# Editing a minibinder against a bacterial helix-turn-helix domain protein

The target was a bacterial helix-turn-helix domain protein.

Target sequence: MHIDKNFIGKKIKQARKKIKLSQAELAEKVDLSDKHIGRIEAGKYLPNFLNFVKIMEVLNIDFSDFGLNIHKVNDESRKELLELIYSANDKEINLYLKLIKTLKENI

Starting binder: MSLSERARSALKRMAFSFPGRVSEASRRRVERLLEEAEEADDERMNEIFMELFEIYLEVESSQ

Predicted complex (target, then binder):
Amino acid sequence: MHIDKNFIGKKIKQARKKIKLSQAELAEKVDLSDKHIGRIEAGKYLPNFLNFVKIMEVLNIDFSDFGLNIHKVNDESRKELLELIYSANDKEINLYLKLIKTLKENI
Amino acid sequence: MSLSERARSALKRMAFSFPGRVSEASRRRVERLLEEAEEADDERMNEIFMELFEIYLEVESSQ
């Protein structure tokens, strides 16, 4: 399997330009050097995962923007539900599940 | 939340978003990686990410 650093770097560059950040501004926001950002965007380095997460957060992108075939979530209600699920502790998720099952049974 | 906690949440989002056409073997591998992510340090999280990415590419190429 080949990891395509060029594809990753190109998507990061496109997202950065879309929100009109310079490489230096992105570098400051993610605590990397502007040279490191430039090399990532040029496809010379794959970012370490924690740095990748910071970059995605600053640029407001996720794995779907990199061509990973992820189930599309194309409405706001579904997005909010997924966020609740991901952030829930064990007690909260159990309560959500019980509520949703009860509602479904009465439809 | 700390960066490590946010990174762990991102790994979970990636794992839960796997296509419904993955093989049973790939699904089990993803599930094991997800369980391991709960206690993973930063270096291990990066390794888990790379393994999940490899599984995605395998699934995409098998169509």

No experiments stand behind these structures or binding outcomes; all are computed predictions.

## 1. Arg13Val + Tyr56Leu

In the starting binder, Arg13 of helix 1 lay against target Tyr86, and Tyr56 of helix 3 against target Leu68 and Asn69. Applied to this design, Arg13Val + Tyr56Leu was predicted to disfavor binding. Valine only grazed Tyr86 and leucine kept just Leu68, suggesting that one or both lacked the necessary reach.

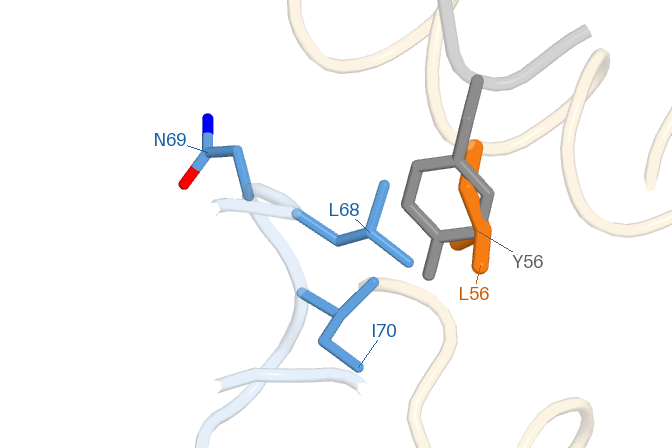
Tyr56Leu beside target Leu68, Asn69 and Ile70, with the old side chain gray, the new one orange and target residues blue. In every panel, a dashed line is a polar contact in that particular model; the text goes by what most predictions agree on, which may be fewer bonds.

## 2. Ala7Glu + Tyr56Arg

This mutant put charges in place of Tyr56 and of Ala7, a helix 1 residue nestled against target Phe49 and Leu50. The predicted effect on binding was strongly negative. No reliable bound arrangement emerged, perhaps because charged groups are costly to bury against nonpolar side chains.

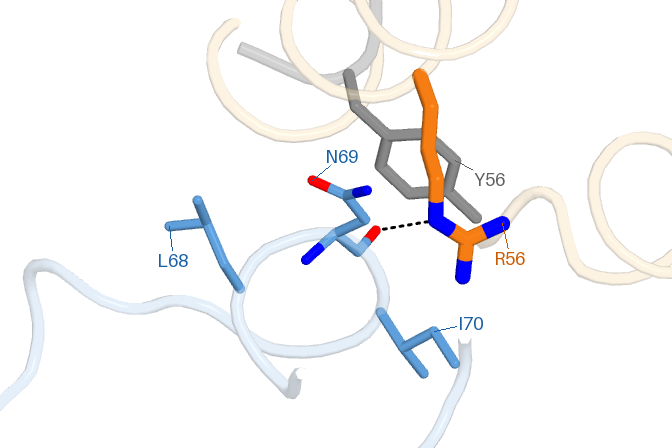
Tyr56Arg with target Leu68, Asn69 and Ile70.

## 3. Ala10Tyr

Binder Ala10, in helix 1, touched target Phe63. The computed effect of Ala10Tyr on binding was neutral, and alanine stayed. The ring also reached target Val53, Met56 and Glu57, while binder Tyr56 picked up target Ile70. There was apparently room for bulk, but the extra contact brought no clear benefit.

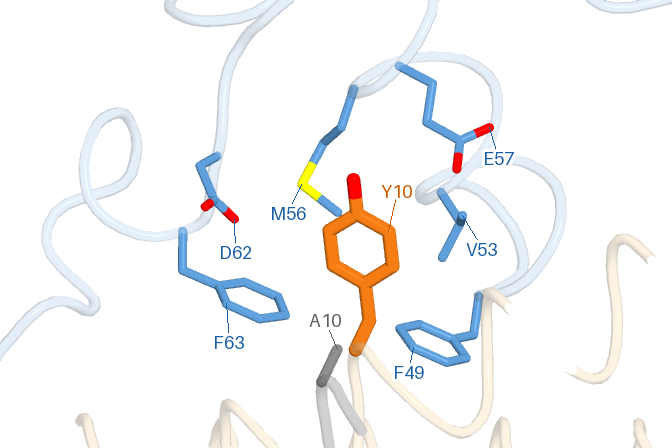
Ala10Tyr among target Val53, Met56, Glu57 and Phe63.

## 4. Arg6Asn + Glu60Ser

Binder Arg6, in helix 1, formed a salt bridge with target Glu57, whereas Glu60 in helix 3 only brushed target Asn69. With Arg6Asn + Glu60Ser, the binder was expected to bind far worse, and it could not be placed with confidence. Losing the salt bridge was the likelier cause, since asparagine is short and uncharged, though the edits were not separated.

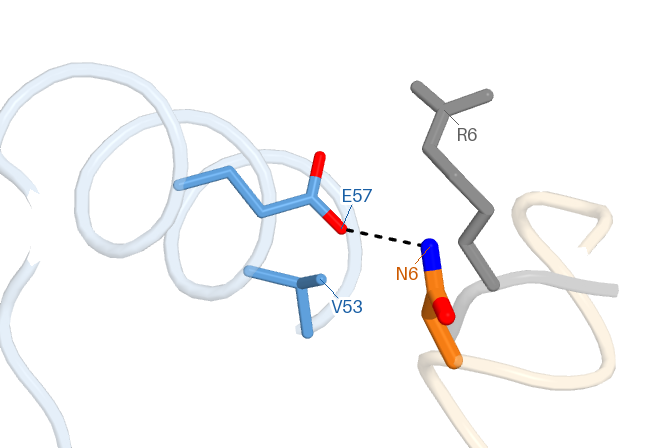
Arg6Asn with target Val53 and Glu57.

## 5. Leu57Val

Leu57, in the binder's helix 3, rested on target Met1. Carrying Leu57Val, the modelled complex appeared more stable, and this mutant became the best design so far. The smaller valine made only glancing contact with target Ile3, so the contacts did not explain the gain.

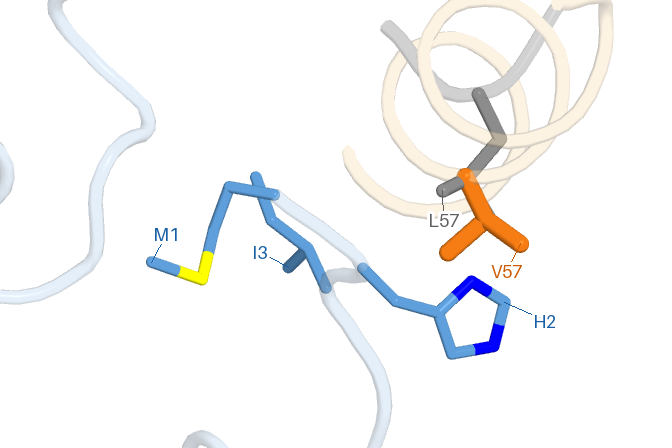
Leu57Val near target Met1, His2 and Ile3.

## 6. Leu3Ile + Phe16Ala

Both edits fell in helix 1, where Leu3 met target Leu50 and Lys54, and Phe16 met target Tyr86. Predicted binding placed the mutant far below the best design so far.

Isoleucine added target Val53, but alanine had no lasting contact and the binder shifted. Binder Arg13 lost target Tyr86, and binder Phe53 lost target Ile8. Either removing the ring or adding a side chain branched near the backbone may have disturbed the fit.

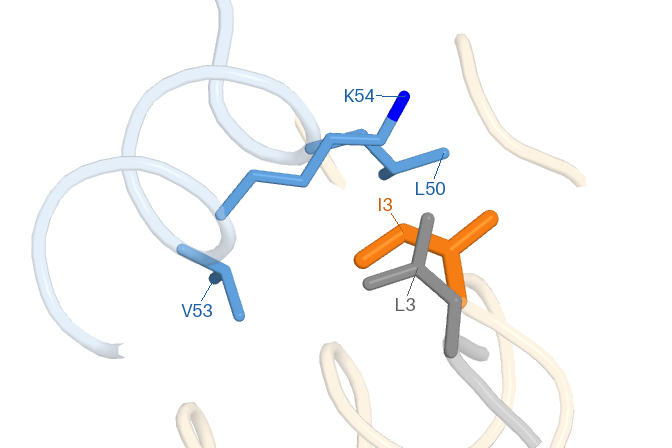
Leu3Ile beside target Leu50, Val53 and Lys54.

## 7. Ser17Gly + Phe53Trp

Ser17 in helix 1 skimmed target Leu68, Asn69, Ile70 and Tyr86, while Phe53 in helix 3 contacted target Ile3, Asp4, Ile8 and Leu46. Applied to the best design so far, Ser17Gly + Phe53Trp was predicted to favor binding, and both edits were kept.

Gly17 made a backbone-to-backbone hydrogen bond with target His71, and Trp53 lay among target Ile3, Ile8, Phe52, Phe66 and Leu68. Binder Arg13 gained target Phe63, and binder Tyr56 hydrogen-bonded to the backbone of target Asn69. Glycine may have allowed a closer approach, and tryptophan may have filled the hydrophobic patch, but neither could be credited alone.

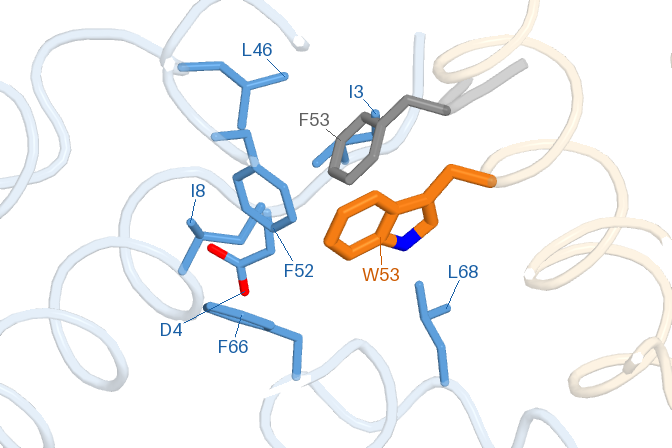
Phe53Trp among target Ile3, Ile8, Phe52, Phe66 and Leu68.

## 8. Val57Leu

Binder Val57 now had no consistent partner, and this edit restored the original leucine. The predicted effect on binding was neutral, so valine remained. Leucine reached target Met1 and Ile3, while binder Arg13 lost target Phe63. Valine's earlier advantage seemed to depend on the surrounding sequence.

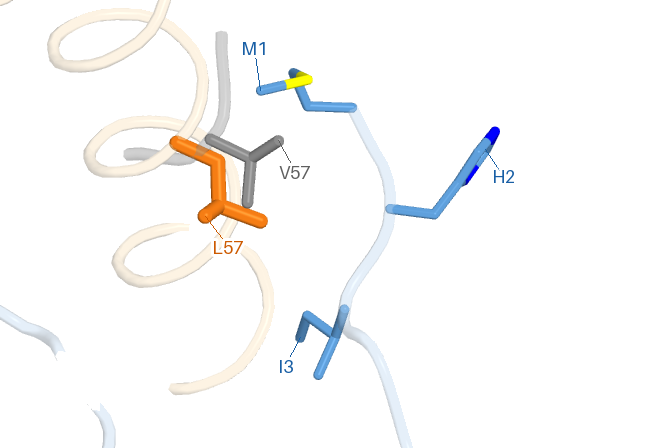
Val57Leu near target Met1, His2 and Ile3.

## 9. Phe18Arg

Phe18, in a binder loop, lightly touched target Ile70. The computed effect of Phe18Arg on binding was severely detrimental. Arginine met target Asn69, but the hydrogen bonds from binder Gly17 and Tyr56 to the backbones of target His71 and Gly67 vanished, as did binder Arg13's contact with target Phe63. Phenylalanine may have been holding nearby binder residues in position.

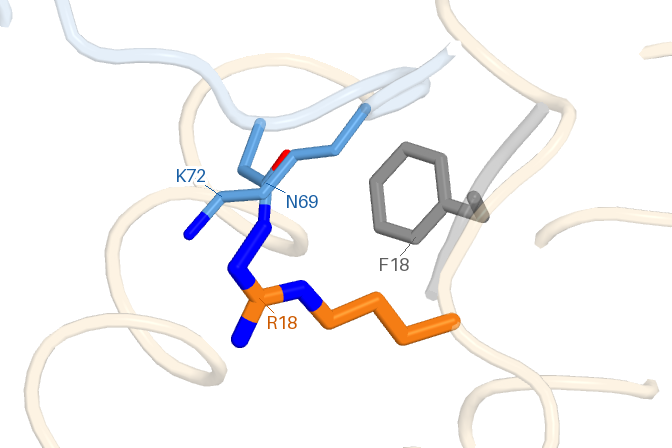
Phe18Arg near target Asn69 and Lys72, with the old binder overlaid on the new pose.

## 10. Arg6Asn + Trp53Ser

Binder Arg6 paired with target Glu57, and Trp53 occupied the hydrophobic patch around target Phe52. With Arg6Asn + Trp53Ser, the binder ended up with much weaker predicted binding and no dependable placement. Two small polar residues probably could not stand in for a salt bridge and a large ring, though each edit's share was unknown.

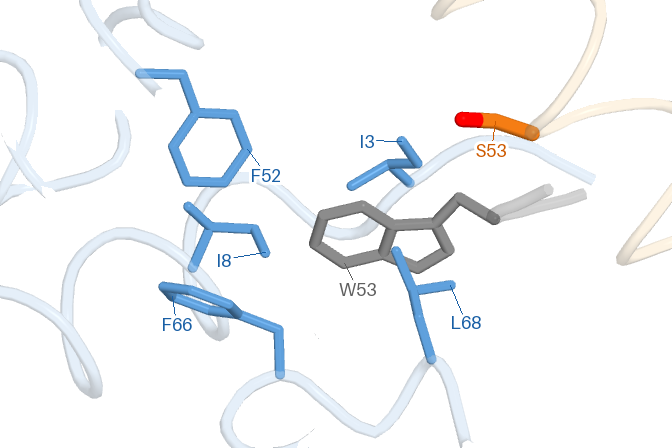
Trp53Ser with target Ile3, Ile8, Phe52, Phe66 and Leu68.

## 11. Arg13Lys + Asp42Tyr

Binder Arg13 by now formed a salt bridge with target Asp62 and leaned on target Phe63; Asp42, in helix 3, touched target Leu50. Carrying Arg13Lys + Asp42Tyr, the modelled complex appeared far less stable than with the best design so far.

Lysine kept the bridge but lay against target Tyr86, and tyrosine kept Leu50. Binder Phe49 gained target Phe63, yet binder Ala7 lost Leu50 and Gly17 lost its bond to target His71. Conserving the positive charge was not enough, possibly because of these indirect losses.

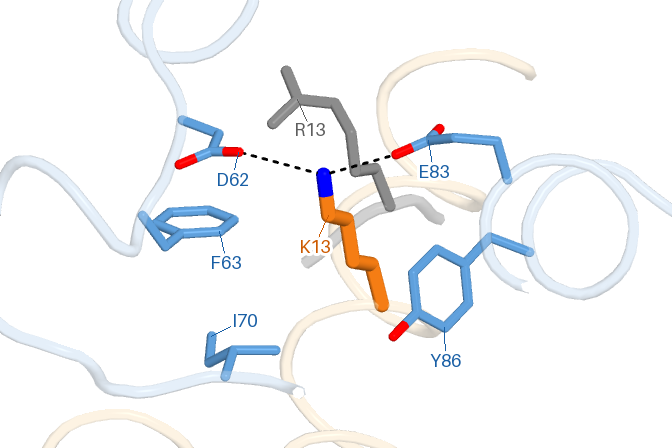
Arg13Lys with target Asp62, Phe63 and Tyr86.

## 12. Met14Leu + Asp42Pro

Met14 in helix 1 sat against target Phe63, and Asp42 against target Leu50. The prediction placed Met14Leu + Asp42Pro below the best design so far. Both new residues kept those partners, and binder Phe49 gained Phe63, but binder Ala7, Arg13 and Trp53 lost target Leu50, Phe63 and Phe66, respectively. Proline's constrained backbone might have altered how helix 3 was seated.

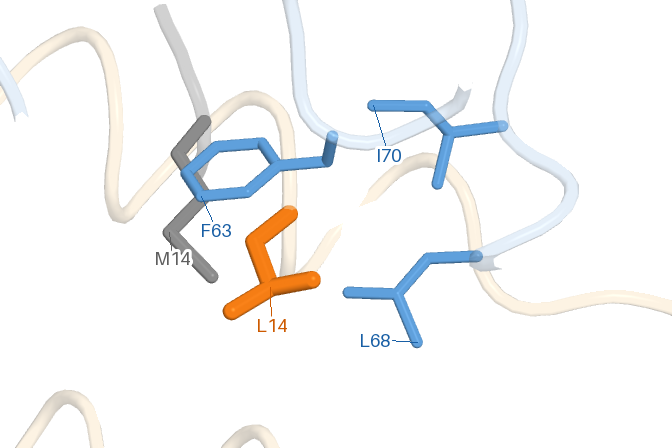
Met14Leu beside target Phe63, Leu68 and Ile70.

## 13. Ser23Asp + Met50Ile

Ser23, in a binder loop, had no regular contact with the target, while Met50 in helix 3 touched target Ile3. Applied together, Ser23Asp + Met50Ile favored binding in the prediction, giving a new best design so far. Aspartate also lacked a partner and isoleucine still touched Ile3, so the contacts left the improvement unexplained.

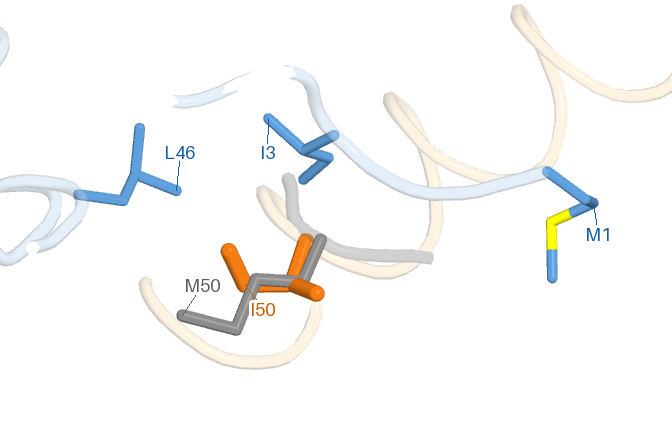
Met50Ile near target Met1, Ile3 and Leu46.

## 14. Pro19Ile + Asp42Glu

The binder's loop residue Pro19 grazed target Asn69, and Asp42 still met target Leu50. The predicted effect of Pro19Ile + Asp42Glu on binding was negative.

Isoleucine reached target Tyr86 and glutamate added target Asn48. Other contacts appeared, including a hydrogen bond from binder Arg21 to the backbone of target Asn69, but binder Trp53 lost target Phe52 and Phe66. Gains at the edge may have come at the expense of central packing.

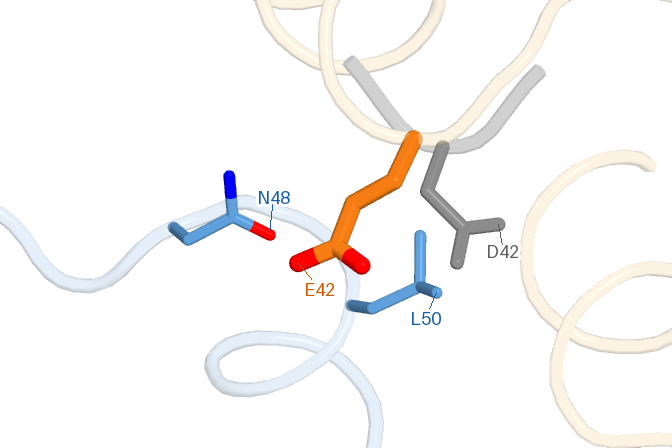
Asp42Glu beside target Asn48 and Leu50, with the old binder overlaid on the new pose.

## 15. Met14Leu

Binder Met14, now touching target Phe63 and Ile70, was changed alone. The computed effect of Met14Leu on binding was neutral, and methionine was retained. Leucine kept Phe63 and traded Ile70 for target Leu68, apparently an even hydrophobic exchange. This pointed toward Asp42Pro as the liability in mutant 12, although the background had since changed.

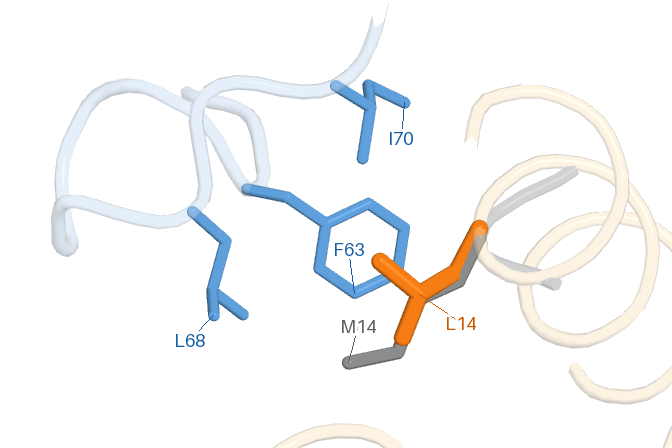
Met14Leu with target Phe63, Leu68 and Ile70, the old binder superimposed on the new pose.

## 16. Arg13Glu + Pro19Ile

This mutant reversed the charge of Arg13, the partner of target Asp62, and replaced Pro19 near target Asn69. The binder was expected to bind worse as a result.

Glutamate only skimmed target Ile70, Val73 and Lys79, while isoleucine met target Tyr86. Despite new contacts elsewhere, binder Ala10, Ile50 and Trp53 lost target Phe63, Ile3 and Phe66, respectively. Repulsion from Asp62, a reshaped loop or both could have been responsible.

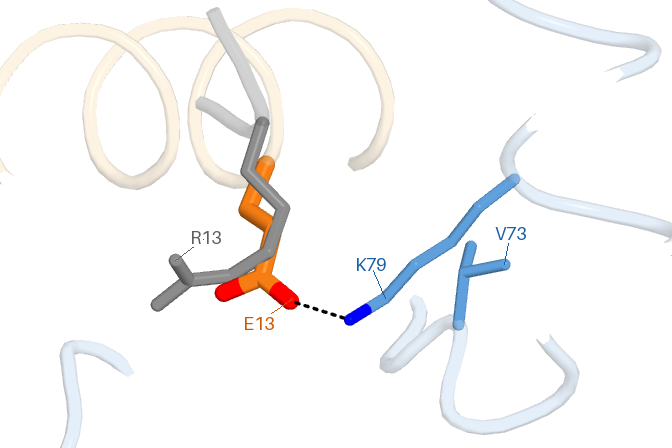
Arg13Glu near target Val73 and Lys79, with the old binder overlaid on the new pose.

## 17. Arg13Glu + Asn46Ser

The same reversal accompanied an edit to Asn46 in helix 3, which lay against target Phe49 and hydrogen-bonded to its backbone. Carrying Arg13Glu + Asn46Ser, the modelled complex appeared less stable. Serine preserved the hydrogen bond but not the packing, and the bridge to target Asp62 was again absent. That shared loss suggested, without isolating it, a preference for positive charge at binder position 13.

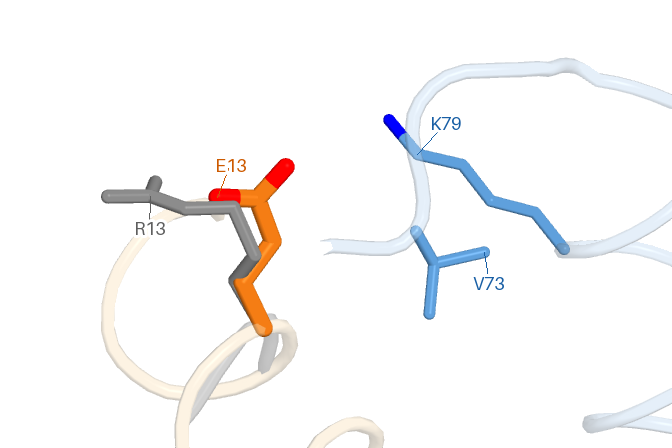
Arg13Glu with target Val73 and Lys79, the old binder superimposed on the new pose.

## 18. Trp53Phe + Val57Leu

These edits restored two starting residues, where Trp53 touched target Ile3, Ile8, Phe52, Phe66 and Leu68, and Val57 touched target Met1. Predicted binding placed the mutant level with the best design so far, which was kept. Phenylalanine gave up Phe52 and Phe66, while leucine added Ile3. The edits may have offset each other, or either aromatic ring may have sufficed.

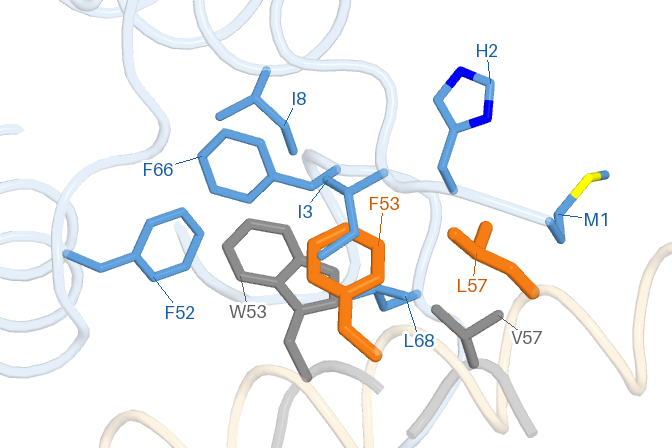
Trp53Phe + Val57Leu among target Met1, Ile3, Ile8, Phe52, Phe66 and Leu68.

## The final design and what the predictions favored

The best design overall was mutant 13, carrying Ser17Gly + Ser23Asp + Met50Ile + Phe53Trp + Leu57Val. Its interface was confidently modelled, and its predicted binding was far better than at the start.

Final binder: MSLSERARSALKRMAFGFPGRVDEASRRRVERLLEEAEEADDERMNEIFIELWEIYVEVESSQ

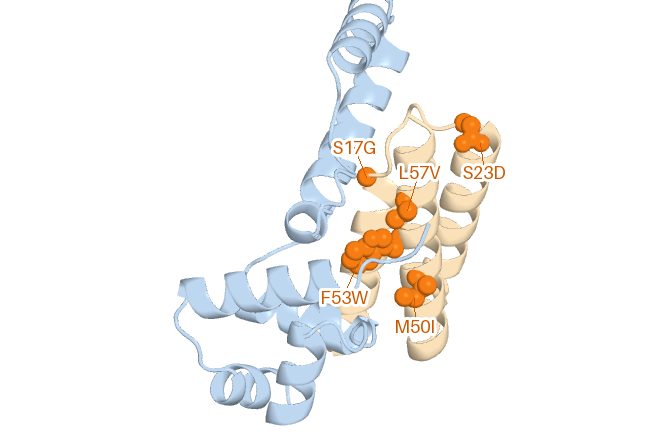
The final complex, with the target pale blue, the binder pale orange and side chains that differ from the start as orange spheres.

The predictions favored a largely hydrophobic face built from two binder helices. On helix 1, Leu3, Ala7, Ala10, Leu11 and Met14 covered target Phe49, Leu50 and Phe63, with tyrosine tolerated at position 10 and leucine at 14. On helix 3, binder Phe49 met target Phe49 and Phe52, while Ile50, an aromatic ring at 53 and valine or leucine at 57 covered the region around target Met1, Ile3 and Ile8.

Around this face, they favored binder arginines at 6 and 13 opposite target Glu57 and Asp62, Asp42 beside target Leu50, and Asn46 and Tyr56 hydrogen-bonding to the target backbone. Binder Gly17 and Asp23 belonged to favorable pairs, though their own contributions remained uncertain.

The predictions argued against arginine in place of binder Phe18. On the less direct evidence of paired edits, they also favored avoiding charge at binder positions 7 and 56, small residues at 16 and 53, loss of either interface arginine, and replacement of Pro19 or Asp42.